# Refining a minibinder against the flagellar rod protein FlgB

A phenylalanine stands out on one helix of this site, amid mostly nonpolar neighbors and between patches of charge. The target is FlgB, a flagellar basal body rod protein from a Planctomycetota bacterium, and the binder is an 82-residue helical miniprotein.

Target sequence: MDLFNQNIDLVSRMLSATTRRHEVIASNLANINVPNYRAREFRFDEAFERALTSGDVDRALNVTGEVVIDEDAPVKADGNSVRMDREFGKLQKNQLAFGFYAGILQQRLATMRRAISGNA

Starting binder: MSEEFEEYLKRLIKVIIKIEKMENINFSPMSRLNTLQKPFANPDSPESGEEMEKALEEIEKIVEEMVEEDKKEKKKKKKKKK

This is the structural model for those sequences.
Amino acid sequence: MDLFNQNIDLVSRMLSATTRRHEVIASNLANINVPNYRAREFRFDEAFERALTSGDVDRALNVTGEVVIDEDAPVKADGNSVRMDREFGKLQKNQLAFGFYAGILQQRLATMRRAISGNA
Amino acid sequence: MSEEFEEYLKRLIKVIIKIEKMENINFSPMSRLNTLQKPFANPDSPESGEEMEKALEEIEKIVEEMVEEDKKEKKKKKKKKK
């Protein structure tokens, strides 16, 4: 395993999580009118944060996340718990996270390019 | 440094988790957060590390304001239920 690539792999896991979360949000919206459908969420960030904070980088690299029922979403009269305003809020938050993670990845890659090319 | 990078990631994911847990999102703070993504999008600048640190500090400040406002809104909702 190449240790200097480990940091890139960490950010890549965070980016992948934003892509998975986007898919879950889109799926919820596609099912907004389905009776008894319960909104789902993708959980990754807390497990990743705990692993990273404990210094267990190998565990952080192995966090895959999971899709679970959004237990905080109120159930409507038809049994469906998807609300457009709630999903839109999650979409905005996820797009914000993606932008920050992508920027950090780009900065890390630019740093590597400078070191390889001798432009430092 | 590897340690500095890991610390950036720790700080950032903690901020993102705080944002994810909020139920009451104010438009103005979210717009300010979106504007702070521009320093992250210019990685080829020799000063990009300093710009990213300043942006992260401002992000942390904005999110703390949002957390306090979210707590106030949650207390209002609990009082209405009682």
């Amino acid at each position: 395993m190449d240790l200097f690539n480990q940091n890139i792999d960490l950010v890549s896991r965070m980016l992948s999580a934003t892509t998975r979360r986007h898919e879950v949000i889109a799926s919820n919206l596609a099912n907004i009118n389905v009776p008894n459908y319960r909104a789902r969420e993708f959980r990754f960030d807390e497990a990743f944060e705990r692993a990273l904070t404990s210094g267990d980088v190998d565990r952080a690299l192995n966090v895959t996340g999971e899709v679970v029922i959004d237990e905080d979403a109120p159930v409507k009269a038809d049994g469906n718990s998807v609300r457009m305003d709630r999903e839109f809020g999650k979409l905005q938050k996820n797009q914000l996270a993606f932008g920050f993670y992508a920027g950090i990845l780009q900065q890390r890659l630019a740093t590597m390019r400078r070191a390889i090319s001798g432009n430092a | 440094m590897s340690e500095e990078f890991e610390e950036y990631l720790k700080r950032l994911i903690k901020v993102i988790i705080k944002i994810e847990k909020m139920e009451n999102i104010n438009f103005s703070p979210m717009s300010r957060l979106n504007t702070l993504q521009k320093p992250f999008a210019n990685p080829d600048s020799p000063e990009s590390g300093e710009e990213m640190e300043k942006a992260l500090e401002e992000i942390e400040k904005i999110v703390e304001e949002m957390v306090e406002e979210d707590k106030k809104e949650k207390k209002k909702k609990k009082k209405k239920k009682k």

All structures here are computed, so every effect on binding is a prediction, not a measurement. Each candidate carries substitutions in the working design, the best binder so far, and is compared with it.

## F40D and P43E

Binder F40, in helix 2, rests on target F100, G103 and I104. Binder P43, in the following loop, touches target Q106 and Q107 and makes a backbone hydrogen bond to R114. Together, F40D and P43E produce no net change in predicted binding and are set aside.

D40 has no lasting contact, while E43 takes over binder D44's salt bridge to target R113. The contacts do not explain why losing the ring costs so little.

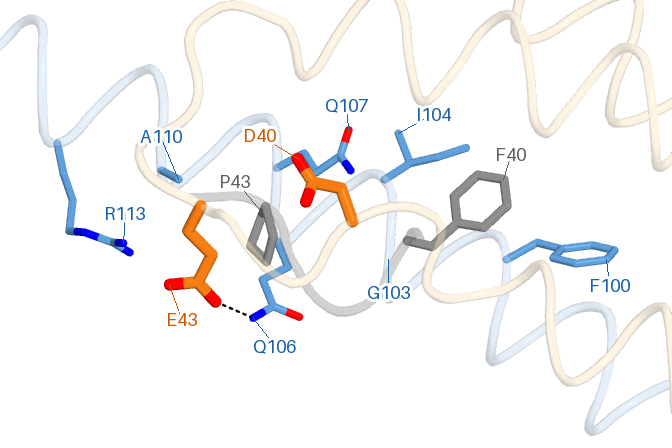
F40D and P43E near target F100, I104 and R113, with old side chains gray, new ones orange and target residues blue. Each close-up shows one of several predicted models, with close polar atoms joined by dashes; the text counts only contacts that most of the models share.

## F27Q and N34F

In binder helix 2, F27 has no stable partner and N34 only grazes target L96. The F27Q and N34F changes seem to help in the model, and this candidate becomes the working design.

Q27 hydrogen-bonds to target Q92, while F34 lies across Q92, Q95 and L96. A ring can cover leucine and the aliphatic parts of glutamines, although either substitution could supply the gain.

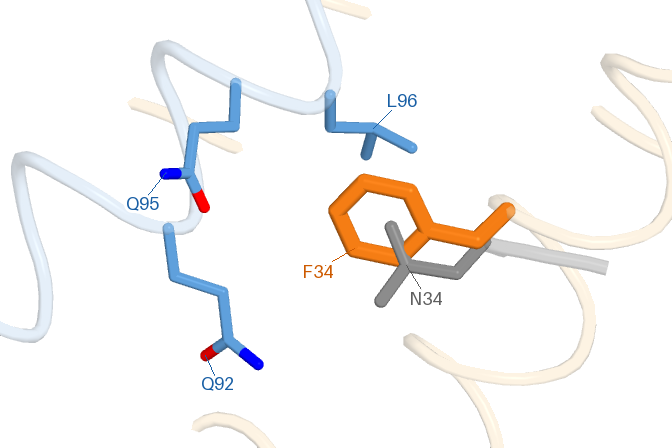
N34F beside target Q92, Q95 and L96.

## I17Y, L33W and M52T

One position changes in each binder helix: I17 touches target D45 and E49, L33 touches target L96, and M52 touches target Q107. With I17Y, L33W and M52T, the binder is predicted to be far looser than the working design.

No reliable pose emerges, so the contacts cannot identify a cause.

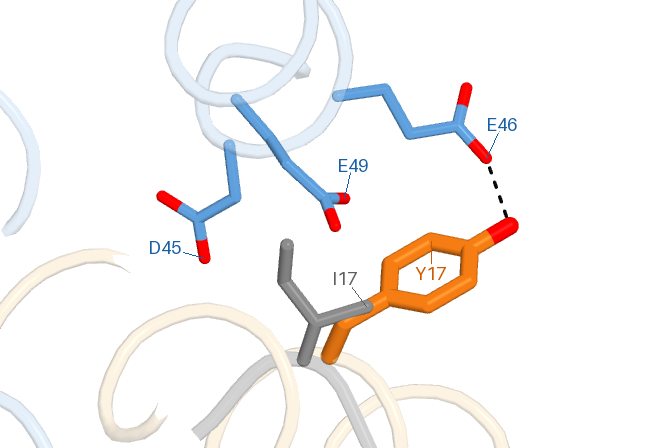
I17Y beside target D45, E46 and E49.

## L9T, Q27D and F34W

Binder L9, in helix 1, nestles against target L10, V11, M14 and I104. Binder Q27 and F34 hold the target patch around Q92. Introducing L9T, Q27D and F34W produces a predicted loss in binding.

T9 reaches just target N7 and I104, D27 loses the hydrogen bond, and W34 keeps only target L96. Thinner contact in both regions may be responsible.

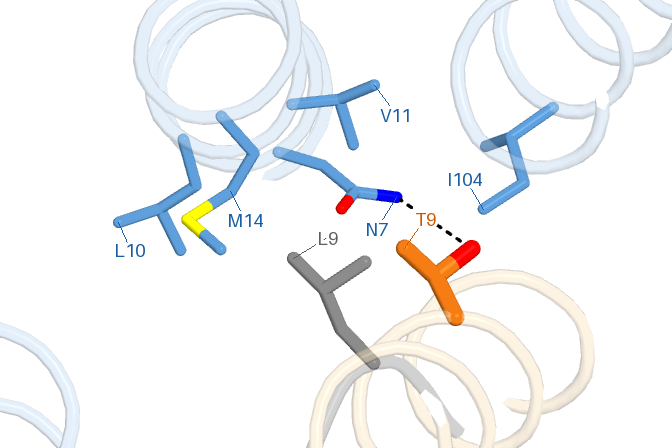
L9T among target N7, L10, V11, M14 and I104.

## S2D and I16V

In binder helix 1, S2 touches target L3, and I16 sits on target A97 and Y101. S2D and I16V together seem to do nothing for predicted binding and are not adopted.

D2 forms a salt bridge with target R108, and V16 keeps isoleucine's partners, suggesting that the smaller branched side chain suffices.

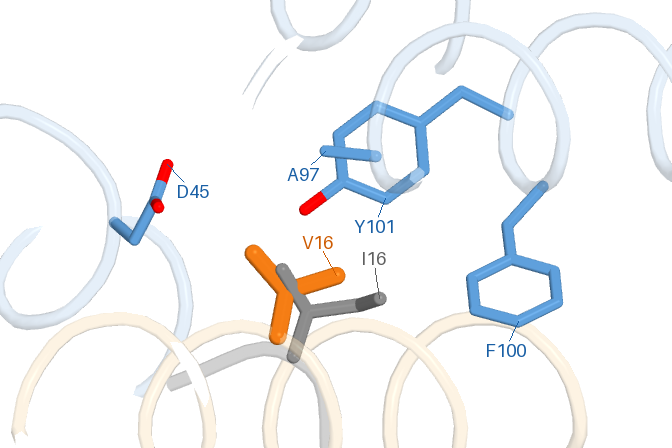
I16V near target A97, F100 and Y101.

## L9E, K10R and Q27L

Binder L9 occupies its nonpolar patch, K10 leans on target L52 and T53, and binder Q27 hydrogen-bonds to target Q92. With L9E, K10R and Q27L, the binder is predicted to be about as tight as the working design, which stays.

The pose shifts. E9 retains target I104 and pairs with R108, R10 loses contact, and L27 rests on target Q92. The rearrangement may let a salt bridge offset lost packing.

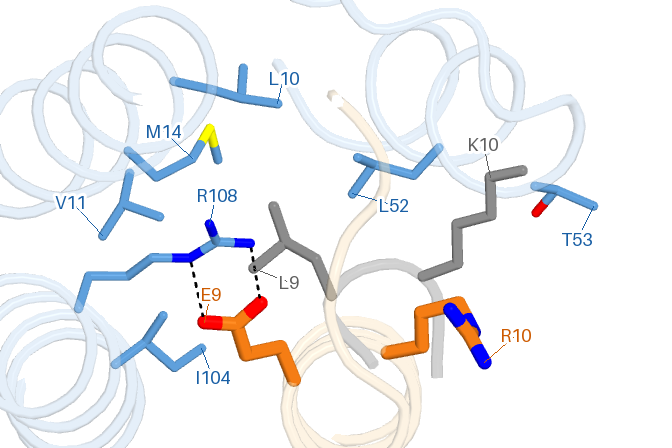
L9E and K10R near target L10, V11, L52, T53 and R108.

## M1S, I16V and F40L

Binder M1 brushes target R108, and binder I16 sits on target A97 and Y101. Binder F40 covers target F100, G103 and I104, with a backbone hydrogen bond to Q107. M1S, I16V and F40L produce a predicted gain in binding, and all are carried forward.

S1 and V16 keep their predecessors' contacts, while L40 retains only target F100. Binder S2 now hydrogen-bonds to target R108, and binder L33 and A41 reach target F100 and G103, respectively. Leucine may let helix 2 settle differently, but its contribution is not isolated.

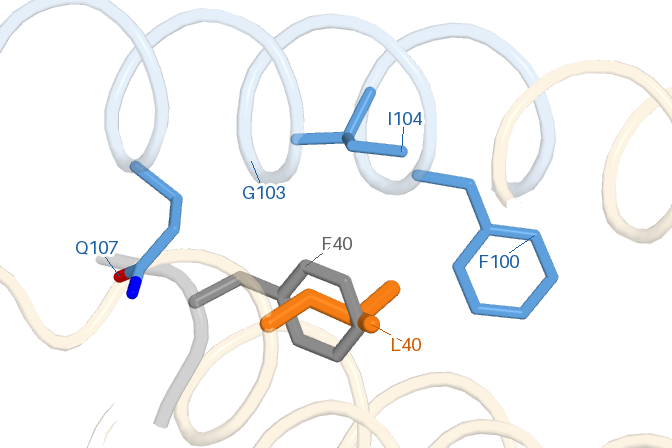
F40L beside target F100, G103, I104 and Q107.

## L40I and N42G

Binder L40 touches target F100, and the binder's loop residue N42 skims target Q107. The L40I and N42G changes seem to hurt predicted binding.

I40 moves onto target G103 and I104, and G42 makes no lasting contact. Isoleucine's branching near the backbone or glycine's flexibility might unsettle the junction of helix and loop.

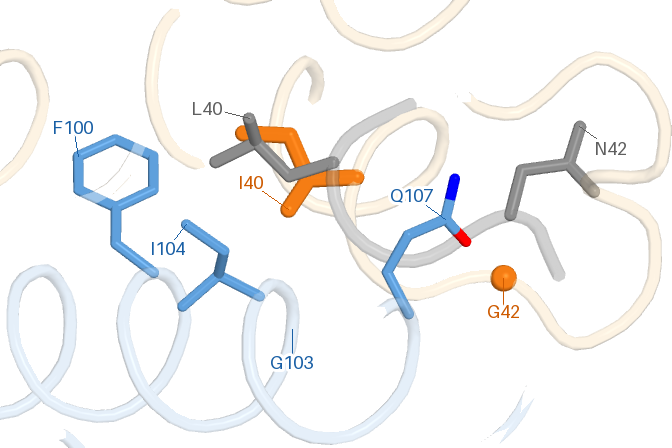
L40I and N42G near target F100, G103, I104 and Q107.

## I25E

Binder I25, in the loop between helices 1 and 2, lies against target K93. With I25E, the binder is predicted to be far looser than the working design.

E25 finds no stable partner despite the nearby lysine. Hydrogen bonds from binder E20 to target K93 and from binder Q27 to target Q92 also disappear. Isoleucine probably anchors the loop on lysine's hydrocarbon stem, a job glutamate does poorly.

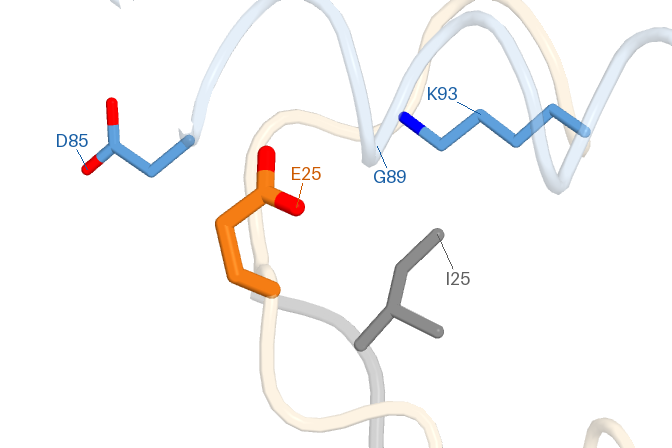
I25E near target D85, G89 and K93.

## I19E and F34N

Binder I19, late in helix 1, also touches target K93, while binder F34 covers target Q92, Q95 and L96. I19E and F34N produce a large predicted loss in binding.

E19 still touches the lysine but forms no salt bridge, and N34 scarcely reaches target L96. This fits the idea that the ring matters, though the added charge may share the blame.

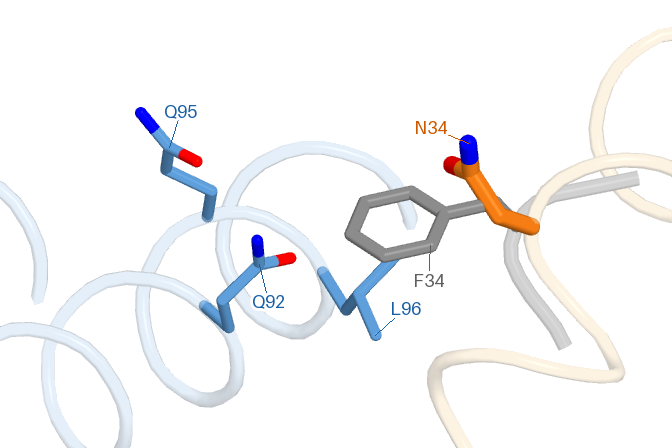
F34N beside target Q92, Q95 and L96.

## Y8I and Q27H

Binder Y8, in helix 1, grazes target I104, and binder Q27 hydrogen-bonds to target Q92. Y8I and Q27H seem to do nothing in the model and are left behind.

Neither new residue holds a contact, while binder S48 gains a hydrogen bond to target R114. The Q27 bond appears dispensable, or at least replaceable.

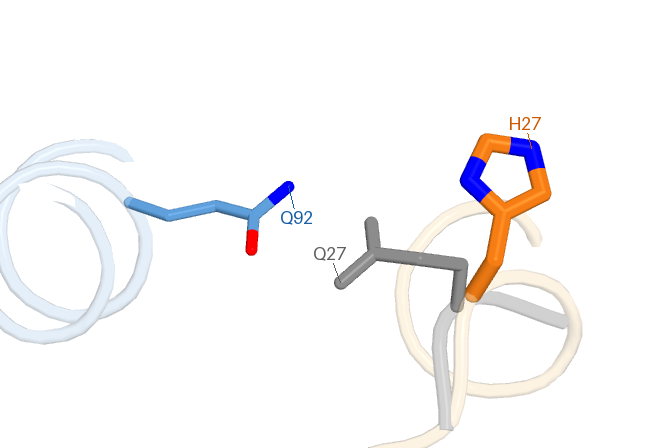
Q27H beside target Q92.

## I17A and P43W

Binder I17 spans target D45, E46 and E49, and binder P43 makes a backbone hydrogen bond to target R114. With I17A and P43W, the predicted binding is looser.

A17 hardly reaches target E49, and W43 trades the hydrogen bond for contact with target Q107. Alanine may be too short to cover the acidic patch, or the loop may miss proline's stiffness.

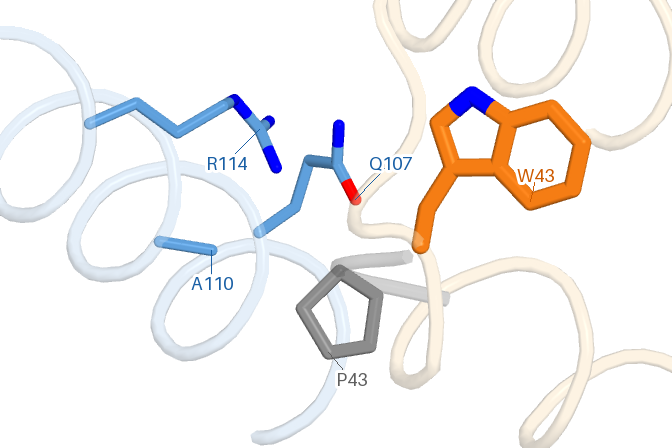
P43W near target Q107, A110 and R114.

## I13P, D44E and I59M

Binder I13, midway along helix 1, contacts target M14, F48, E49 and Y101. Binder D44 brushes target R114, and binder I59, in helix 3, touches target F100. I13P, D44E and I59M produce a large predicted loss in binding.

The model finds no dependable pose. Proline is a plausible cause because it interrupts a helix's backbone hydrogen bonding.

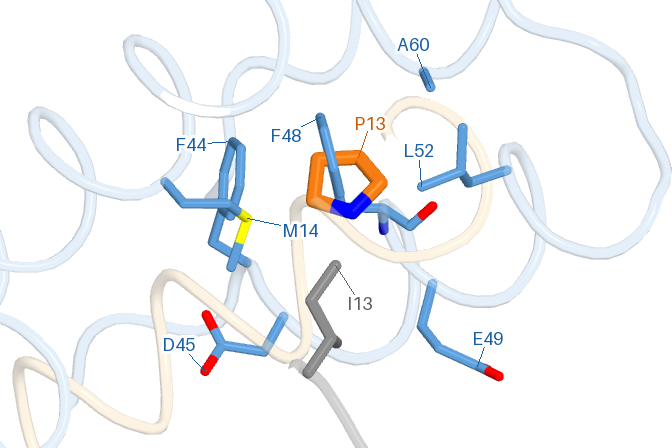
I13P laid onto the working design's pose, near target M14, F48 and E49.

## I17Y

Binder I17 lies across target D45, E46 and E49. On its own, I17Y seems to do nothing for predicted binding, so isoleucine stays.

Y17 hydrogen-bonds to target E49 and reaches L52, apparently compensating for the contacts it gives up. That tolerance points toward L33W, M52T or the combination as the cause of the earlier collapse.

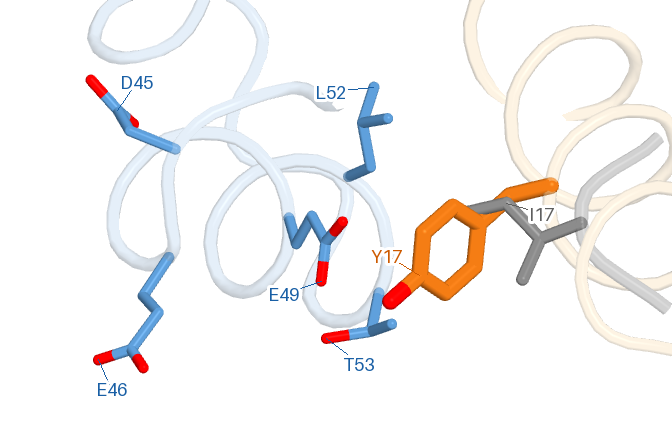
I17Y near target D45, E46, E49 and L52.

## L9R, Q37N and I59L

Binder L9 touches target L10, V11 and Y101. Binder Q37, in helix 2, hydrogen-bonds to the backbone of target L96 and lies on G99 and F100, which binder I59 also meets. With L9R, Q37N and I59L, the binder is predicted to be far looser.

No credible pose remains to explain this. Arginine may fit the nonpolar patch poorly, or the shorter asparagine may miss the target backbone.

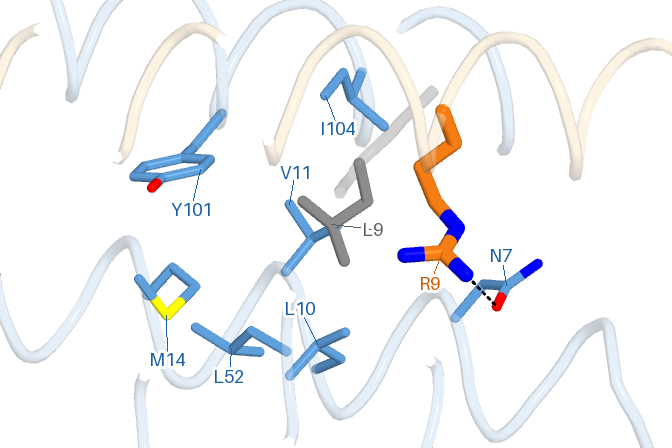
L9R among target L10, V11, Y101 and I104.

## E47L

Binder E47, in the loop before helix 3, has no stable target contact. E47L produces a predicted gain in binding and joins the working design.

L47 rests against target Q107 and makes a backbone hydrogen bond to it. Binder P39 gains one too, while binder P43 loses its bond to target R114. Leucine probably helps seat the loop around the glutamine.

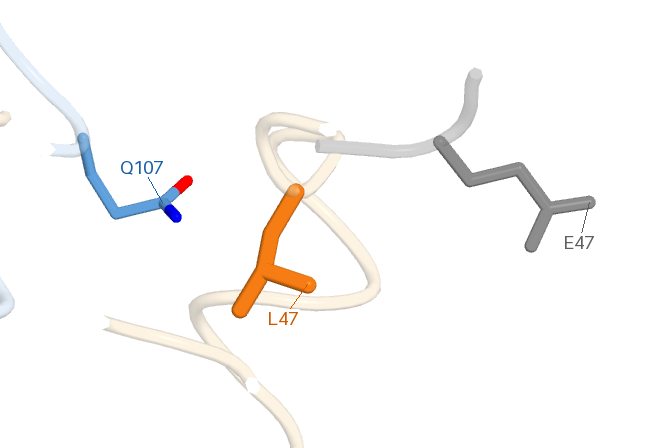
E47L beside target Q107, with the old binder laid onto the new pose.

## F5D, L9M and P43T

In binder helix 1, F5 covers target N7, I104 and R108, and L9 fills its nonpolar patch. Binder P43 touches target Q106. F5D, L9M and P43T seem to hurt predicted binding badly.

T43 keeps its contact, and D5 forms a salt bridge with target R108, but D5 and M9 both lose target I104. The ion pair may be poor compensation for uncovering that isoleucine.

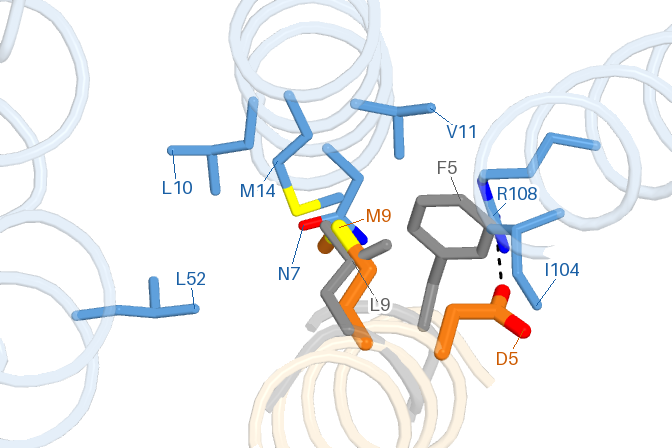
F5D and L9M near target N7, L10, I104 and R108.

## I13T, L33P and N42I

Binder I13 touches target M14, D45 and E49, binder L33 rests on target L96 and F100, and binder N42 skims target Q107. With I13T, L33P and N42I, the binder is predicted to be far looser.

No trustworthy pose is found. Proline could distort helix 2, and threonine offers less nonpolar surface, but their effects cannot be separated.

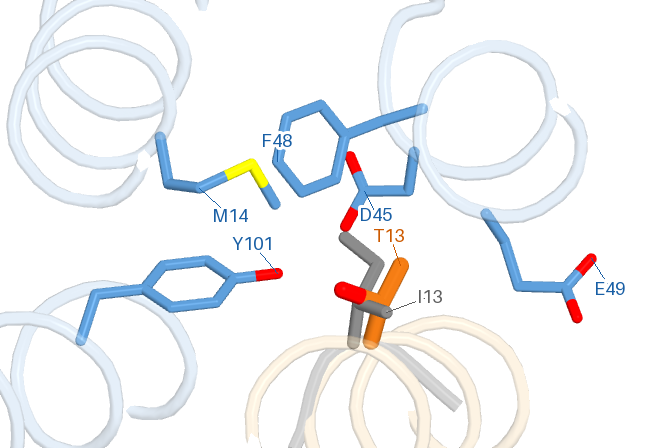
I13T near target M14, D45 and E49.

## S2D

Binder S2 touches target L3, hydrogen-bonds to R108 and makes a backbone hydrogen bond to N7. S2D alone produces a predicted loss in binding.

D2 pairs with target R108 and adds contact with F4, but binder E6 loses target L52 and binder L9 loses target I104. The salt bridge may tug helix 1 out of place. Its earlier neutral showing alongside I16V suggests that context matters.

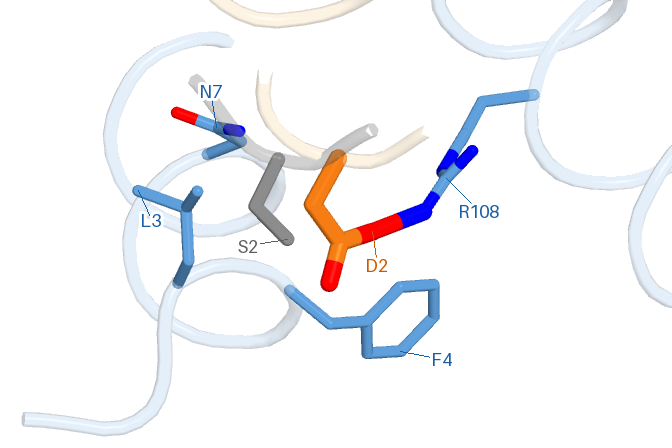
S2D near target L3, F4, N7 and R108.

## What the target wants

The best design carries M1S, I16V, F27Q, N34F, F40L and E47L. It has a confidently modeled interface and is predicted to bind far better than the starting binder.

Final binder: SSEEFEEYLKRLIKVVIKIEKMENINQSPMSRLFTLQKPLANPDSPLSGEEMEKALEEIEKIVEEMVEEDKKEKKKKKKKKK

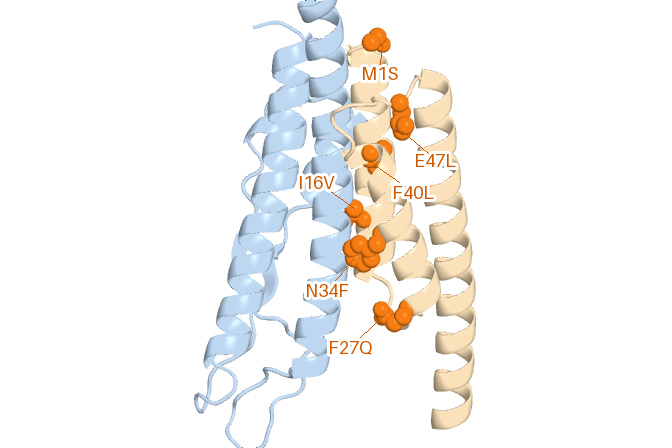
The final complex, with the target pale blue, the binder pale orange and the changed side chains as orange spheres.

The predictions favor broad nonpolar coverage. Binder F5, L9, L12, I13 and V16 cover the target surface that includes M14, F100, Y101 and I104, while binder L33, L40 and I59 gather around target F100 and G103. Binder F34 suits target Q92, Q95 and L96. Most of these preferences are inferred from contacts and combined substitutions.

The clearest evidence favors hydrophobic side chains in the binder's loops: isoleucine at 25 against target K93, and leucine at 47 against target Q107. Binder position 17 accepts isoleucine or tyrosine, and position 27 is permissive. In the model, binder Q37 hydrogen-bonds to the target backbone, and binder E20 and K21 pair with target R21 and E46.

The predictions argue against prolines within the binding helices and against adding acids merely because a basic target residue is near. Serine is favored over aspartate at binder position 2, and no candidate that places an acid near target K93, R108 or R113 improves predicted binding.